Reviewing mutations in a minibinder against a DUF4437 domain

The target is a DUF4437 domain-containing protein from Eubacteriales.

Target sequence: MYEHKLVVDPETGMTIKQIRYPKGCMIPLHTHHCAHSIYVLKGTLVTSHGTFGPGEFVWHDEGVEMTHGASDEEDVDILFITNKALDMNYL

Starting minibinder: GRVKVFRATPDDEDARIDAFADALERFFLANGKGSPKAVRRFLDANSALIERLAAGGNSNGRLVRLLRSPRFRRRAERRAERYLRRLARR

Backbone model:
Amino acid sequence: MYEHKLVVDPETGMTIKQIRYPKGCMIPLHTHHCAHSIYVLKGTLVTSHGTFGPGEFVWHDEGVEMTHGASDEEDVDILFITNKALDMNYL
Amino acid sequence: GRVKVFRATPDDEDARIDAFADALERFFLANGKGSPKAVRRFLDANSALIERLAAGGNSNGRLVRLLRSPRFRRRAERRAERYLRRLARR
Repeated sequence: MYEHKLVVDPETGMTIKQIRYPKGCMIPLHTHHCAHSIYVLKGTLVTSHGTFGPGEFVWHDEGVEMTHGASDEEDVDILFITNKALDMNYL
Repeated sequence: GRVKVFRATPDDEDARIDAFADALERFFLANGKGSPKAVRRFLDANSALIERLAAGGNSNGRLVRLLRSPRFRRRAERRAERYLRRLARR
């Protein structure tokens, strides 16, 4: 998994970053204490809430439990968007 | 918790950019920690980058022409204004 912050608003923590999941890479069950959304740029995003392709925008309320990553067949590139500074809470 | 999906329209770059901008606007409107003005400022300041990314990384020519278009600038401003009006209703 590779990530790169593109934009951070210092007043609010609003963030947009680009993430690449290599094929077969899955992030285990977790939550965030922020609302967050994912926009798929390339490939197929595999999640506990379904699979999503390029141009799909997936909104997650604060605290939603999820897994996400790439299938065994191809890498996936996404934008990861948060309303404030991101945290990670593995379950 | 809730998950909401906005699905892509077909292979129309302007439609993809508009759908992404609308979804992003709705997300920050519902969840923004800053004032409505701060949300608009953030979206305006980063609109070129956001649209380049929404168009699949193609920033040469097509994206630059869109950013210079008066119609695009007015559209972006109307979207930011809608964000502010929706926040004021909350």

All structures and binding effects described here come from prediction rather than measurement.

The first step is A23W, in the binder's first helix, where Ala23 rests against the target's Phe57. The mutation is predicted to impair binding. The variant has no reliable placement on the target, and the large indole ring probably lacks room where a methyl group fits.

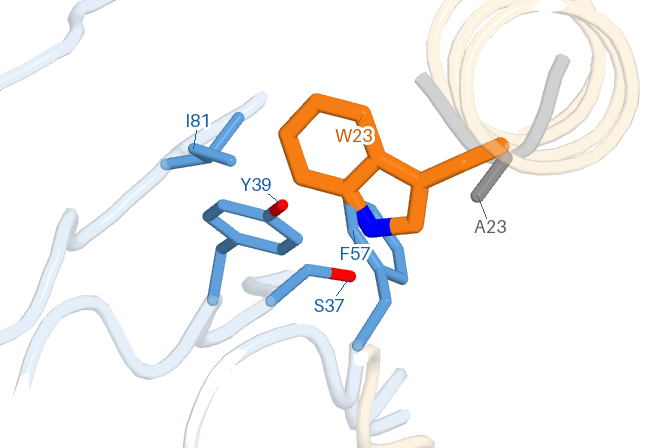
A23W overlaid on the parent's pose near target Ser37, Tyr39, Phe57 and Ile81, with the old side chain gray, the new one orange and target residues blue. Here and below, any dashes link polar atoms that lie close in one sampled model; the description keeps to bonds found in a majority of the models.

K33L changes a binder loop lysine that lies against the target's Lys84, close to its like charge. Predicted binding is impaired, and the complex becomes uncertain. Removing a repulsion might have been expected to help, so the contacts do not explain this result.

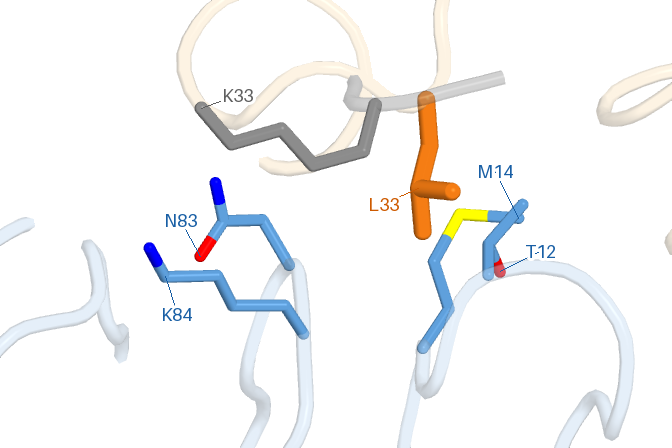
K33L overlaid on the parent's pose, with target Thr12, Met14, Asn83 and Lys84.

F6N falls in the binder's strand, where Phe6 forms a backbone hydrogen bond with target Phe57 and packs against both Phe57 and Trp59. This step is predicted to impair binding, leaving no dependable pose. Asparagine offers the same backbone groups, so the likely loss is the ring's cover over these aromatic residues.

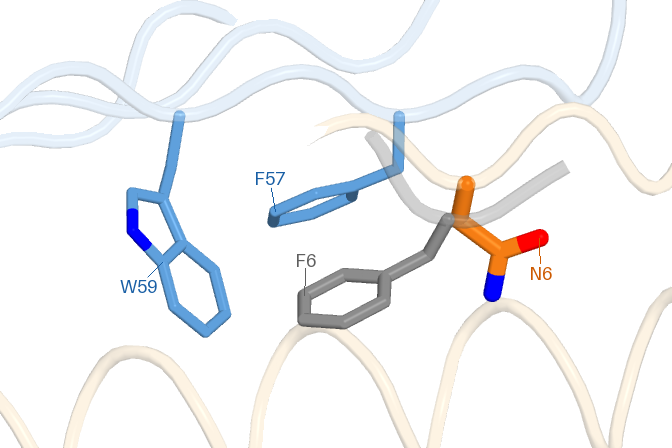
F6N beside target Phe57 and Trp59.

In the binder's second helix, N46G removes a side chain that touches target Val7. The prediction is impaired binding, with no settled arrangement of the chains. Glycine gives up that contact and may also loosen the helix.

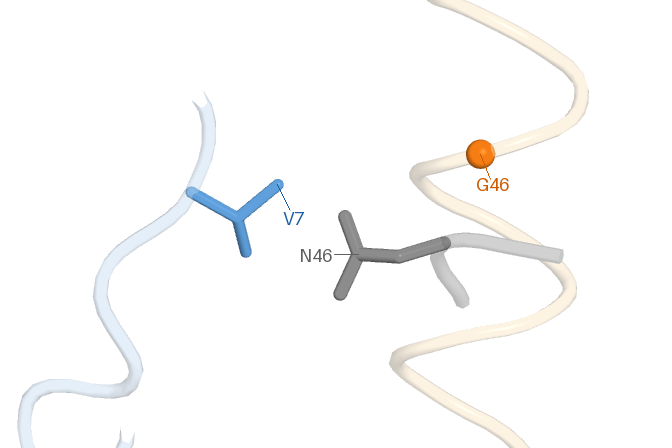
N46G overlaid on the parent's pose, next to target Val7.

The next step pairs R7G with F27W. Binder Arg7 forms a salt bridge with target Glu56, while Phe27, in the first helix, nestles among the target's Ala35, His36, Ser37, Trp59, Ile81, Thr82 and Asn83. Together they are predicted to impair binding severely, and the binder cannot be placed with confidence. Tryptophan may overfill the pocket and glycine may slacken the strand, but the effects cannot be separated.

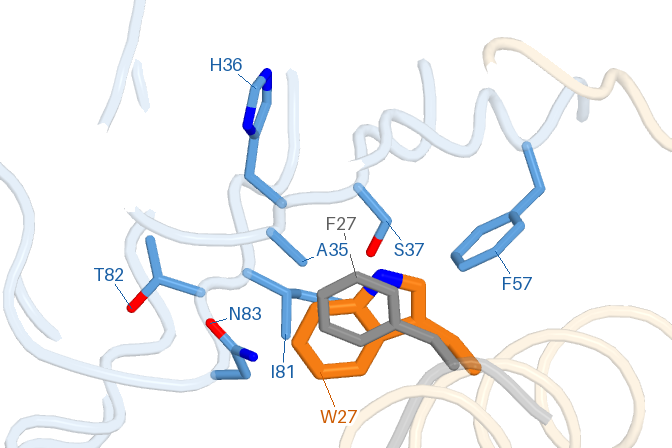
F27W among target Ala35, His36, Ser37, Phe57, Ile81, Thr82 and Asn83.

R41Y replaces the arginine in the binder's second helix that pairs with target Glu11. A large impairment of binding is predicted, with no trustworthy pose. Tyrosine cannot form the salt bridge, which suggests that this acidic part of the target needs a positive partner.

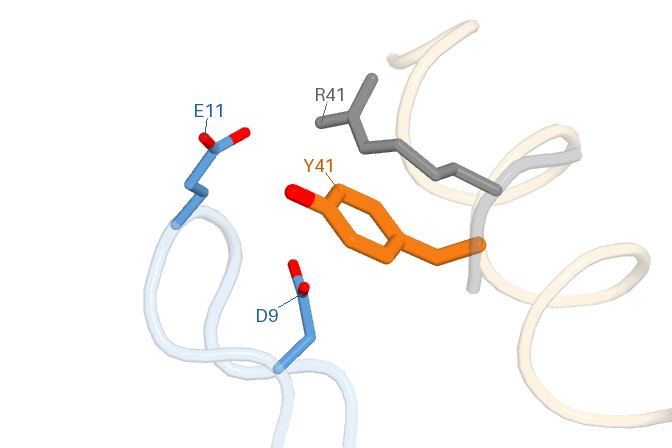
R41Y overlaid on the parent's pose, facing target Asp9 and Glu11.

F20S concerns the first helix, where binder Phe20 packs against target Tyr39, Phe57 and Ile81. It is predicted to impair binding, and the docking is unresolved. A small polar serine probably leaves this hydrophobic patch poorly covered.

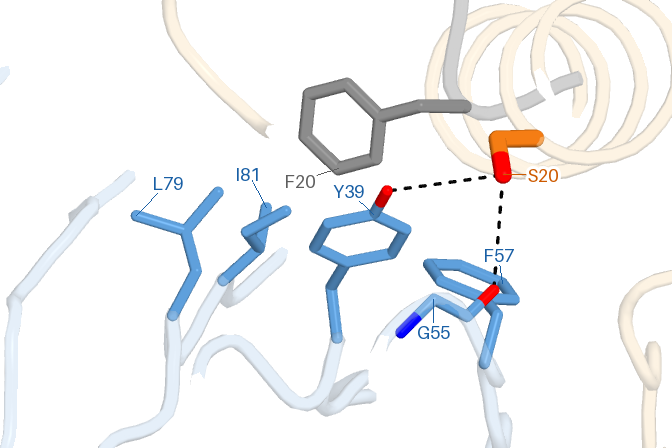
F20S with target Tyr39, Gly55, Phe57, Leu79 and Ile81.

F6H, F20Y, A23F and N46I then come together. In the parent sequence, Phe6, Phe20 and Ala23 all meet target Phe57, and Asn46 meets target Val7. The combination is predicted to impair binding and yields no firm pose. Added polarity at 6 and 20 or crowding at 23 would fit the earlier steps, though no single cause is isolated.

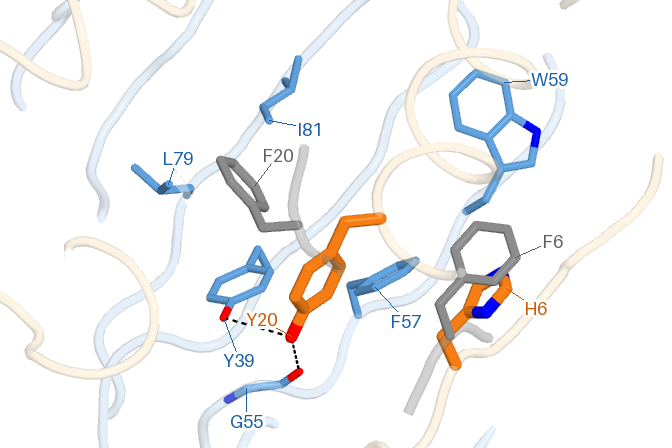
F20Y and F6H near target Tyr39, Gly55, Phe57, Trp59, Leu79 and Ile81.

Another step combines R2H, F6A, F27W and F42I. Binder Arg2 makes a backbone hydrogen bond with target Asp61, Phe6 and Phe27 flank target Trp59, and Phe42, in the second helix, covers target Val7, Asp9, Met14 and Ile16. Binding is predicted to be greatly impaired, and the binder's position is unclear. Reshaping several aromatic contacts at once probably disrupts the packing; F27W is again present, but again not alone.

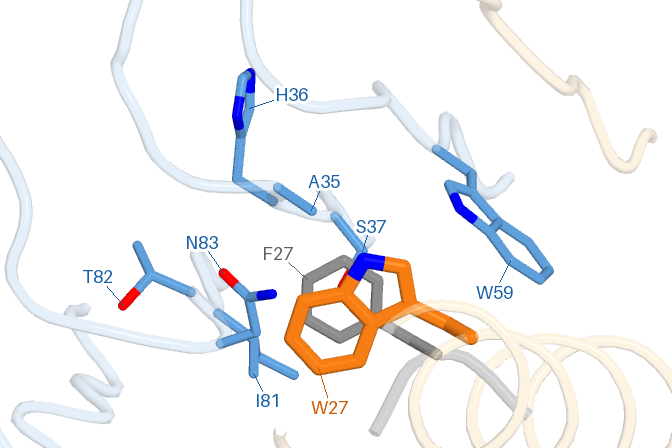
F27W surrounded by target Ala35, His36, Ser37, Trp59, Ile81, Thr82 and Asn83.

F28A trims a ring in the binder's first helix that lies on target Met14 and Ile81. This mutation alone is predicted to impair binding sharply. No convincing complex emerges, plausibly because alanine leaves a cavity between the helix and these nonpolar side chains.

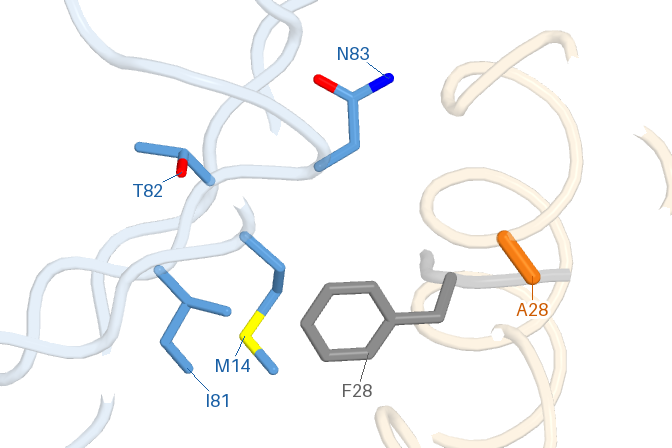
F28A near target Met14, Ile81, Thr82 and Asn83.

A23G and N31G are tried as a pair. Binder Ala23 touches target Phe57, and the loop residue Asn31 contacts target Ala35 and Asn83, with a hydrogen bond involving backbone to the latter. The pair is predicted to improve binding, and both mutations enter the parent sequence. The binder shifts, with Gly23 only grazing target Phe57 and Trp59, and Gly31 only brushing Trp59 and Asp61. Binder Arg41 gains a salt bridge to target Asp9, and Ala45 reaches target Val7. Meanwhile binder Leu24 leaves target Ile81, and Phe42 leaves Val7 and Asp9. The glycines may let the binder settle differently, though neither can be credited individually.

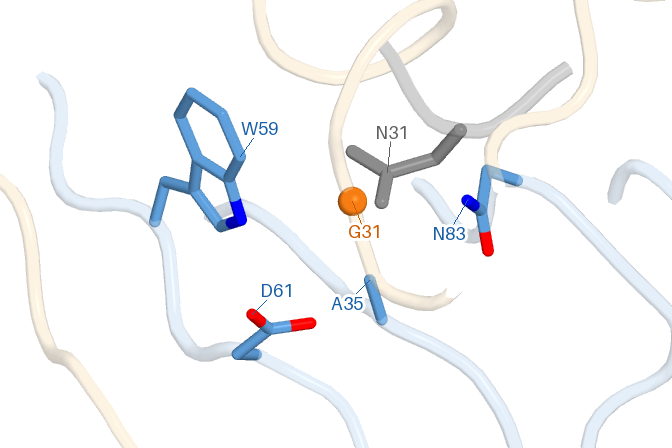
N31G with target Ala35, Trp59, Asp61 and Asn83.

On this new parent sequence, R2H is combined with R52I. Binder Arg2 has its backbone bond to target Asp61, and Arg52, in the second helix, lies along target Leu6 and hydrogen bonds to its backbone. The step is predicted to impair binding heavily, with no stable placement found. Isoleucine's side chain cannot supply that hydrogen bond, and histidine is a weaker partner for nearby acids, so either could be responsible.

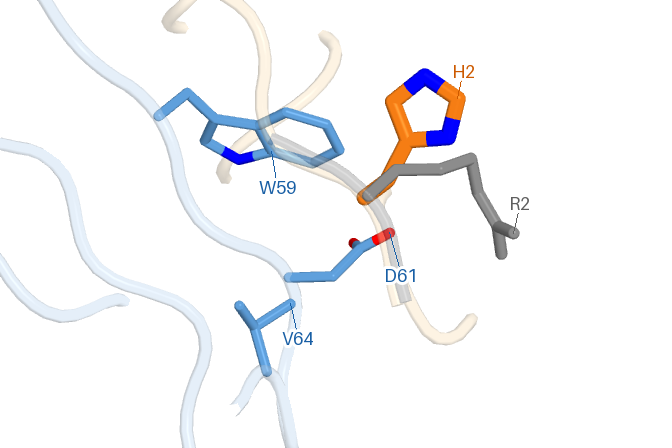
R2H near target Trp59, Asp61 and Val64.

A8L alters the loop after the binder's strand, where Ala8 now has no persistent target contact. It is predicted to improve binding greatly and is carried forward. Leu8 has no lasting contact either, but the binder moves again: its Phe20 and Leu24 reach target Trp59, and its Arg26 forms a salt bridge with target Asp61. Contacts from binder Arg7, Phe20 and Ala30 to target Phe52, Tyr39 and Trp59, respectively, disappear. The benefit appears indirect, perhaps arising from the loop's shape or the binder's internal packing.

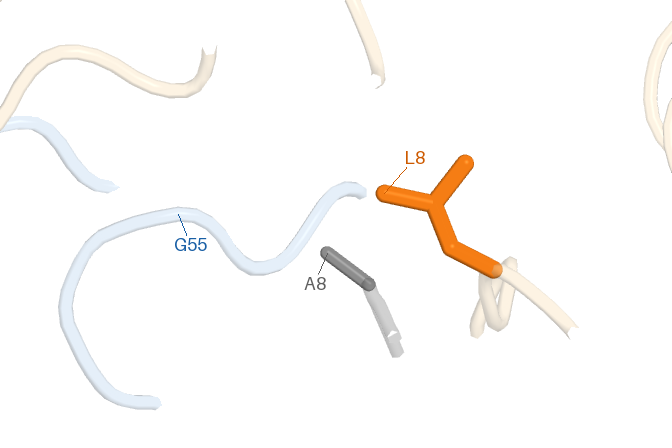
A8L beside target Gly55.

F20L and F42M follow. In the current pose, binder Phe20 sits on target Phe57 and Trp59, and Phe42 on target Met14, Trp59 and Ile81. Predicted binding is strongly impaired, and the pose becomes doubtful. Both replacements are hydrophobic, so ring size and shape probably matter at one or both positions.

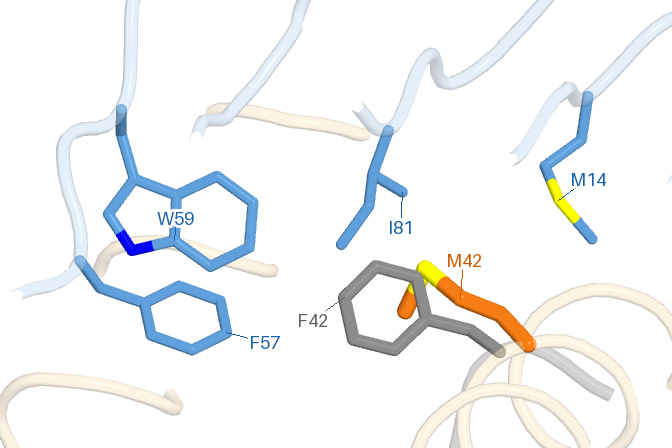
F42M among target Met14, Phe57, Trp59 and Ile81.

L49V, I50V, A54M and N60L span the binder's second and third helices. Leu49 packs against target Leu6 and Ile16, and Ile50 against target Tyr39. Ala54 only skims target Leu41, as Asn60 does target Tyr39 and Gly55. The set is predicted to impair binding substantially, without a credible pose. The valines may lose reach and are less suited to helices, while the other mutations may crowd the surface; their shares are unknown.

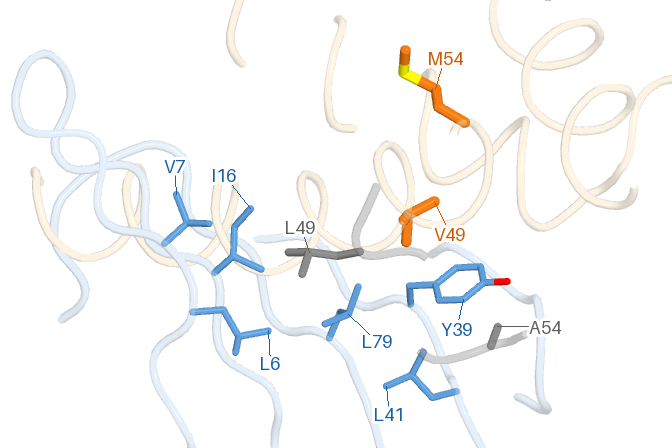
L49V and A54M overlaid on the parent's pose, with target Leu6, Val7, Ile16, Tyr39, Leu41 and Leu79.

R26H comes with S35Q. Arg26, in the binder's first helix, holds the salt bridge to target Asp61, while the loop residue Ser35 makes no regular target contact. A large impairment of binding is predicted, and the complex is poorly defined. The pair could cost the salt bridge or disturb the loop, and this step cannot distinguish them.

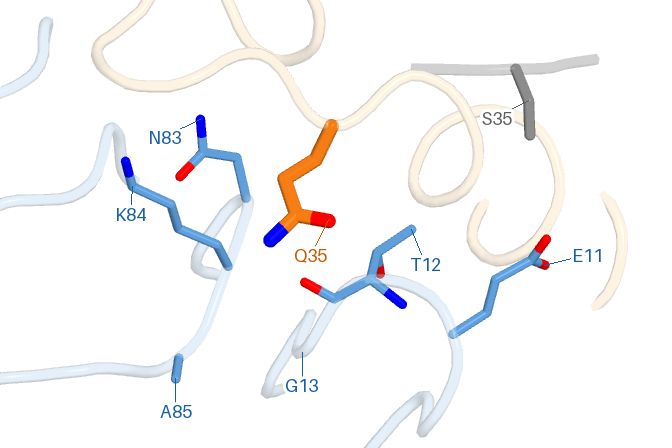
S35Q overlaid on the parent's pose, near target Glu11, Thr12, Gly13, Asn83, Lys84 and Ala85.

R7N, R26H, F27L and S59A make up the next step. Binder Arg7 and the third helix's Ser59 lack consistent target contacts at this point. Arg26 pairs with target Asp61, and Phe27 fills the pocket between target Trp59 and Ile81, with a hydrogen bond involving backbone to Asn83. The group is predicted to improve binding, and all its mutations are kept. Binder His26 now lies on target Trp59 with a hydrogen bond involving backbone, and Leu27 retains the pocket contacts without the bond to Asn83. Binder Ala59 packs against target Tyr39, Leu41 and Pro54 and hydrogen bonds through its backbone to Tyr39, while Asn7 only brushes target Gly55 and Glu56.

Elsewhere, binder Leu8 gains contact with target Tyr39 and a backbone bond to Gly55, and Val5 reaches target Glu56. Binder Val3 loses target Val64, and Phe20 and Leu24 lose target Trp59. Closer packing around Tyr39 may explain the gain, but no mutation is isolated. Since R26H is tolerated here, S35Q becomes the likelier culprit in the previous step, although the accompanying mutations differ.

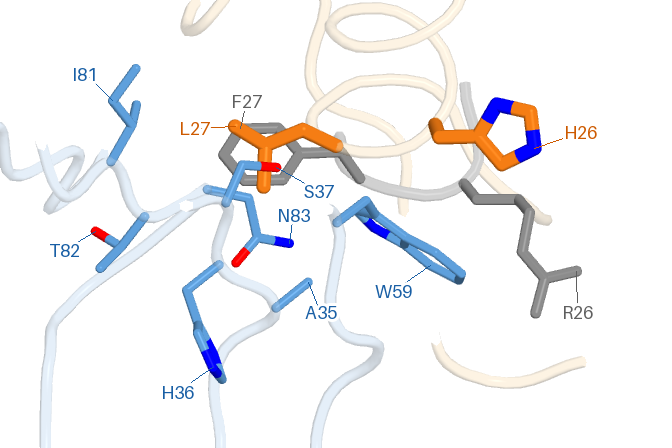
F27L and R26H with target Ala35, His36, Ser37, Trp59, Ile81, Thr82 and Asn83.

This variant is the best overall, carrying R7N, A8L, A23G, R26H, F27L, N31G and S59A. Its interface is modelled with confidence, and it is predicted to improve binding greatly over the start.

Final minibinder: GRVKVFNLTPDDEDARIDAFADGLEHLFLAGGKGSPKAVRRFLDANSALIERLAAGGNANGRLVRLLRSPRFRRRAERRAERYLRRLARR

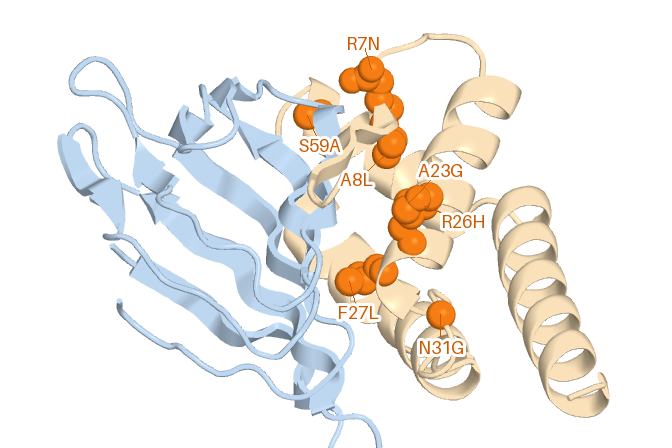
The whole final complex, with the target pale blue, the binder pale orange and the side chains that differ from the start as orange spheres.

Against this target, the predictions favor a binder whose residues 2, 4, 6 and 8 pair through their backbones with target Asp61, Trp59, Phe57 and Gly55. They favor phenylalanines at binder positions 6 and 20 over target Phe57, and at 28 and 42 around target Met14, although 42 was only changed alongside other positions. Binder position 41 does best with arginine facing target Asp9 and Glu11, and position 8 with leucine rather than alanine. With less certainty, the predictions support a small residue at 23, leucine or phenylalanine at 27, leucine at 49 against target Leu6 and Ile16, and alanine at 59 beside target Tyr39. They disfavor bulk at 23, small or polar replacements for the interface phenylalanines, leucine at 33 and glycine at 46, and they cast doubt on tryptophan at 27 and glutamine at 35.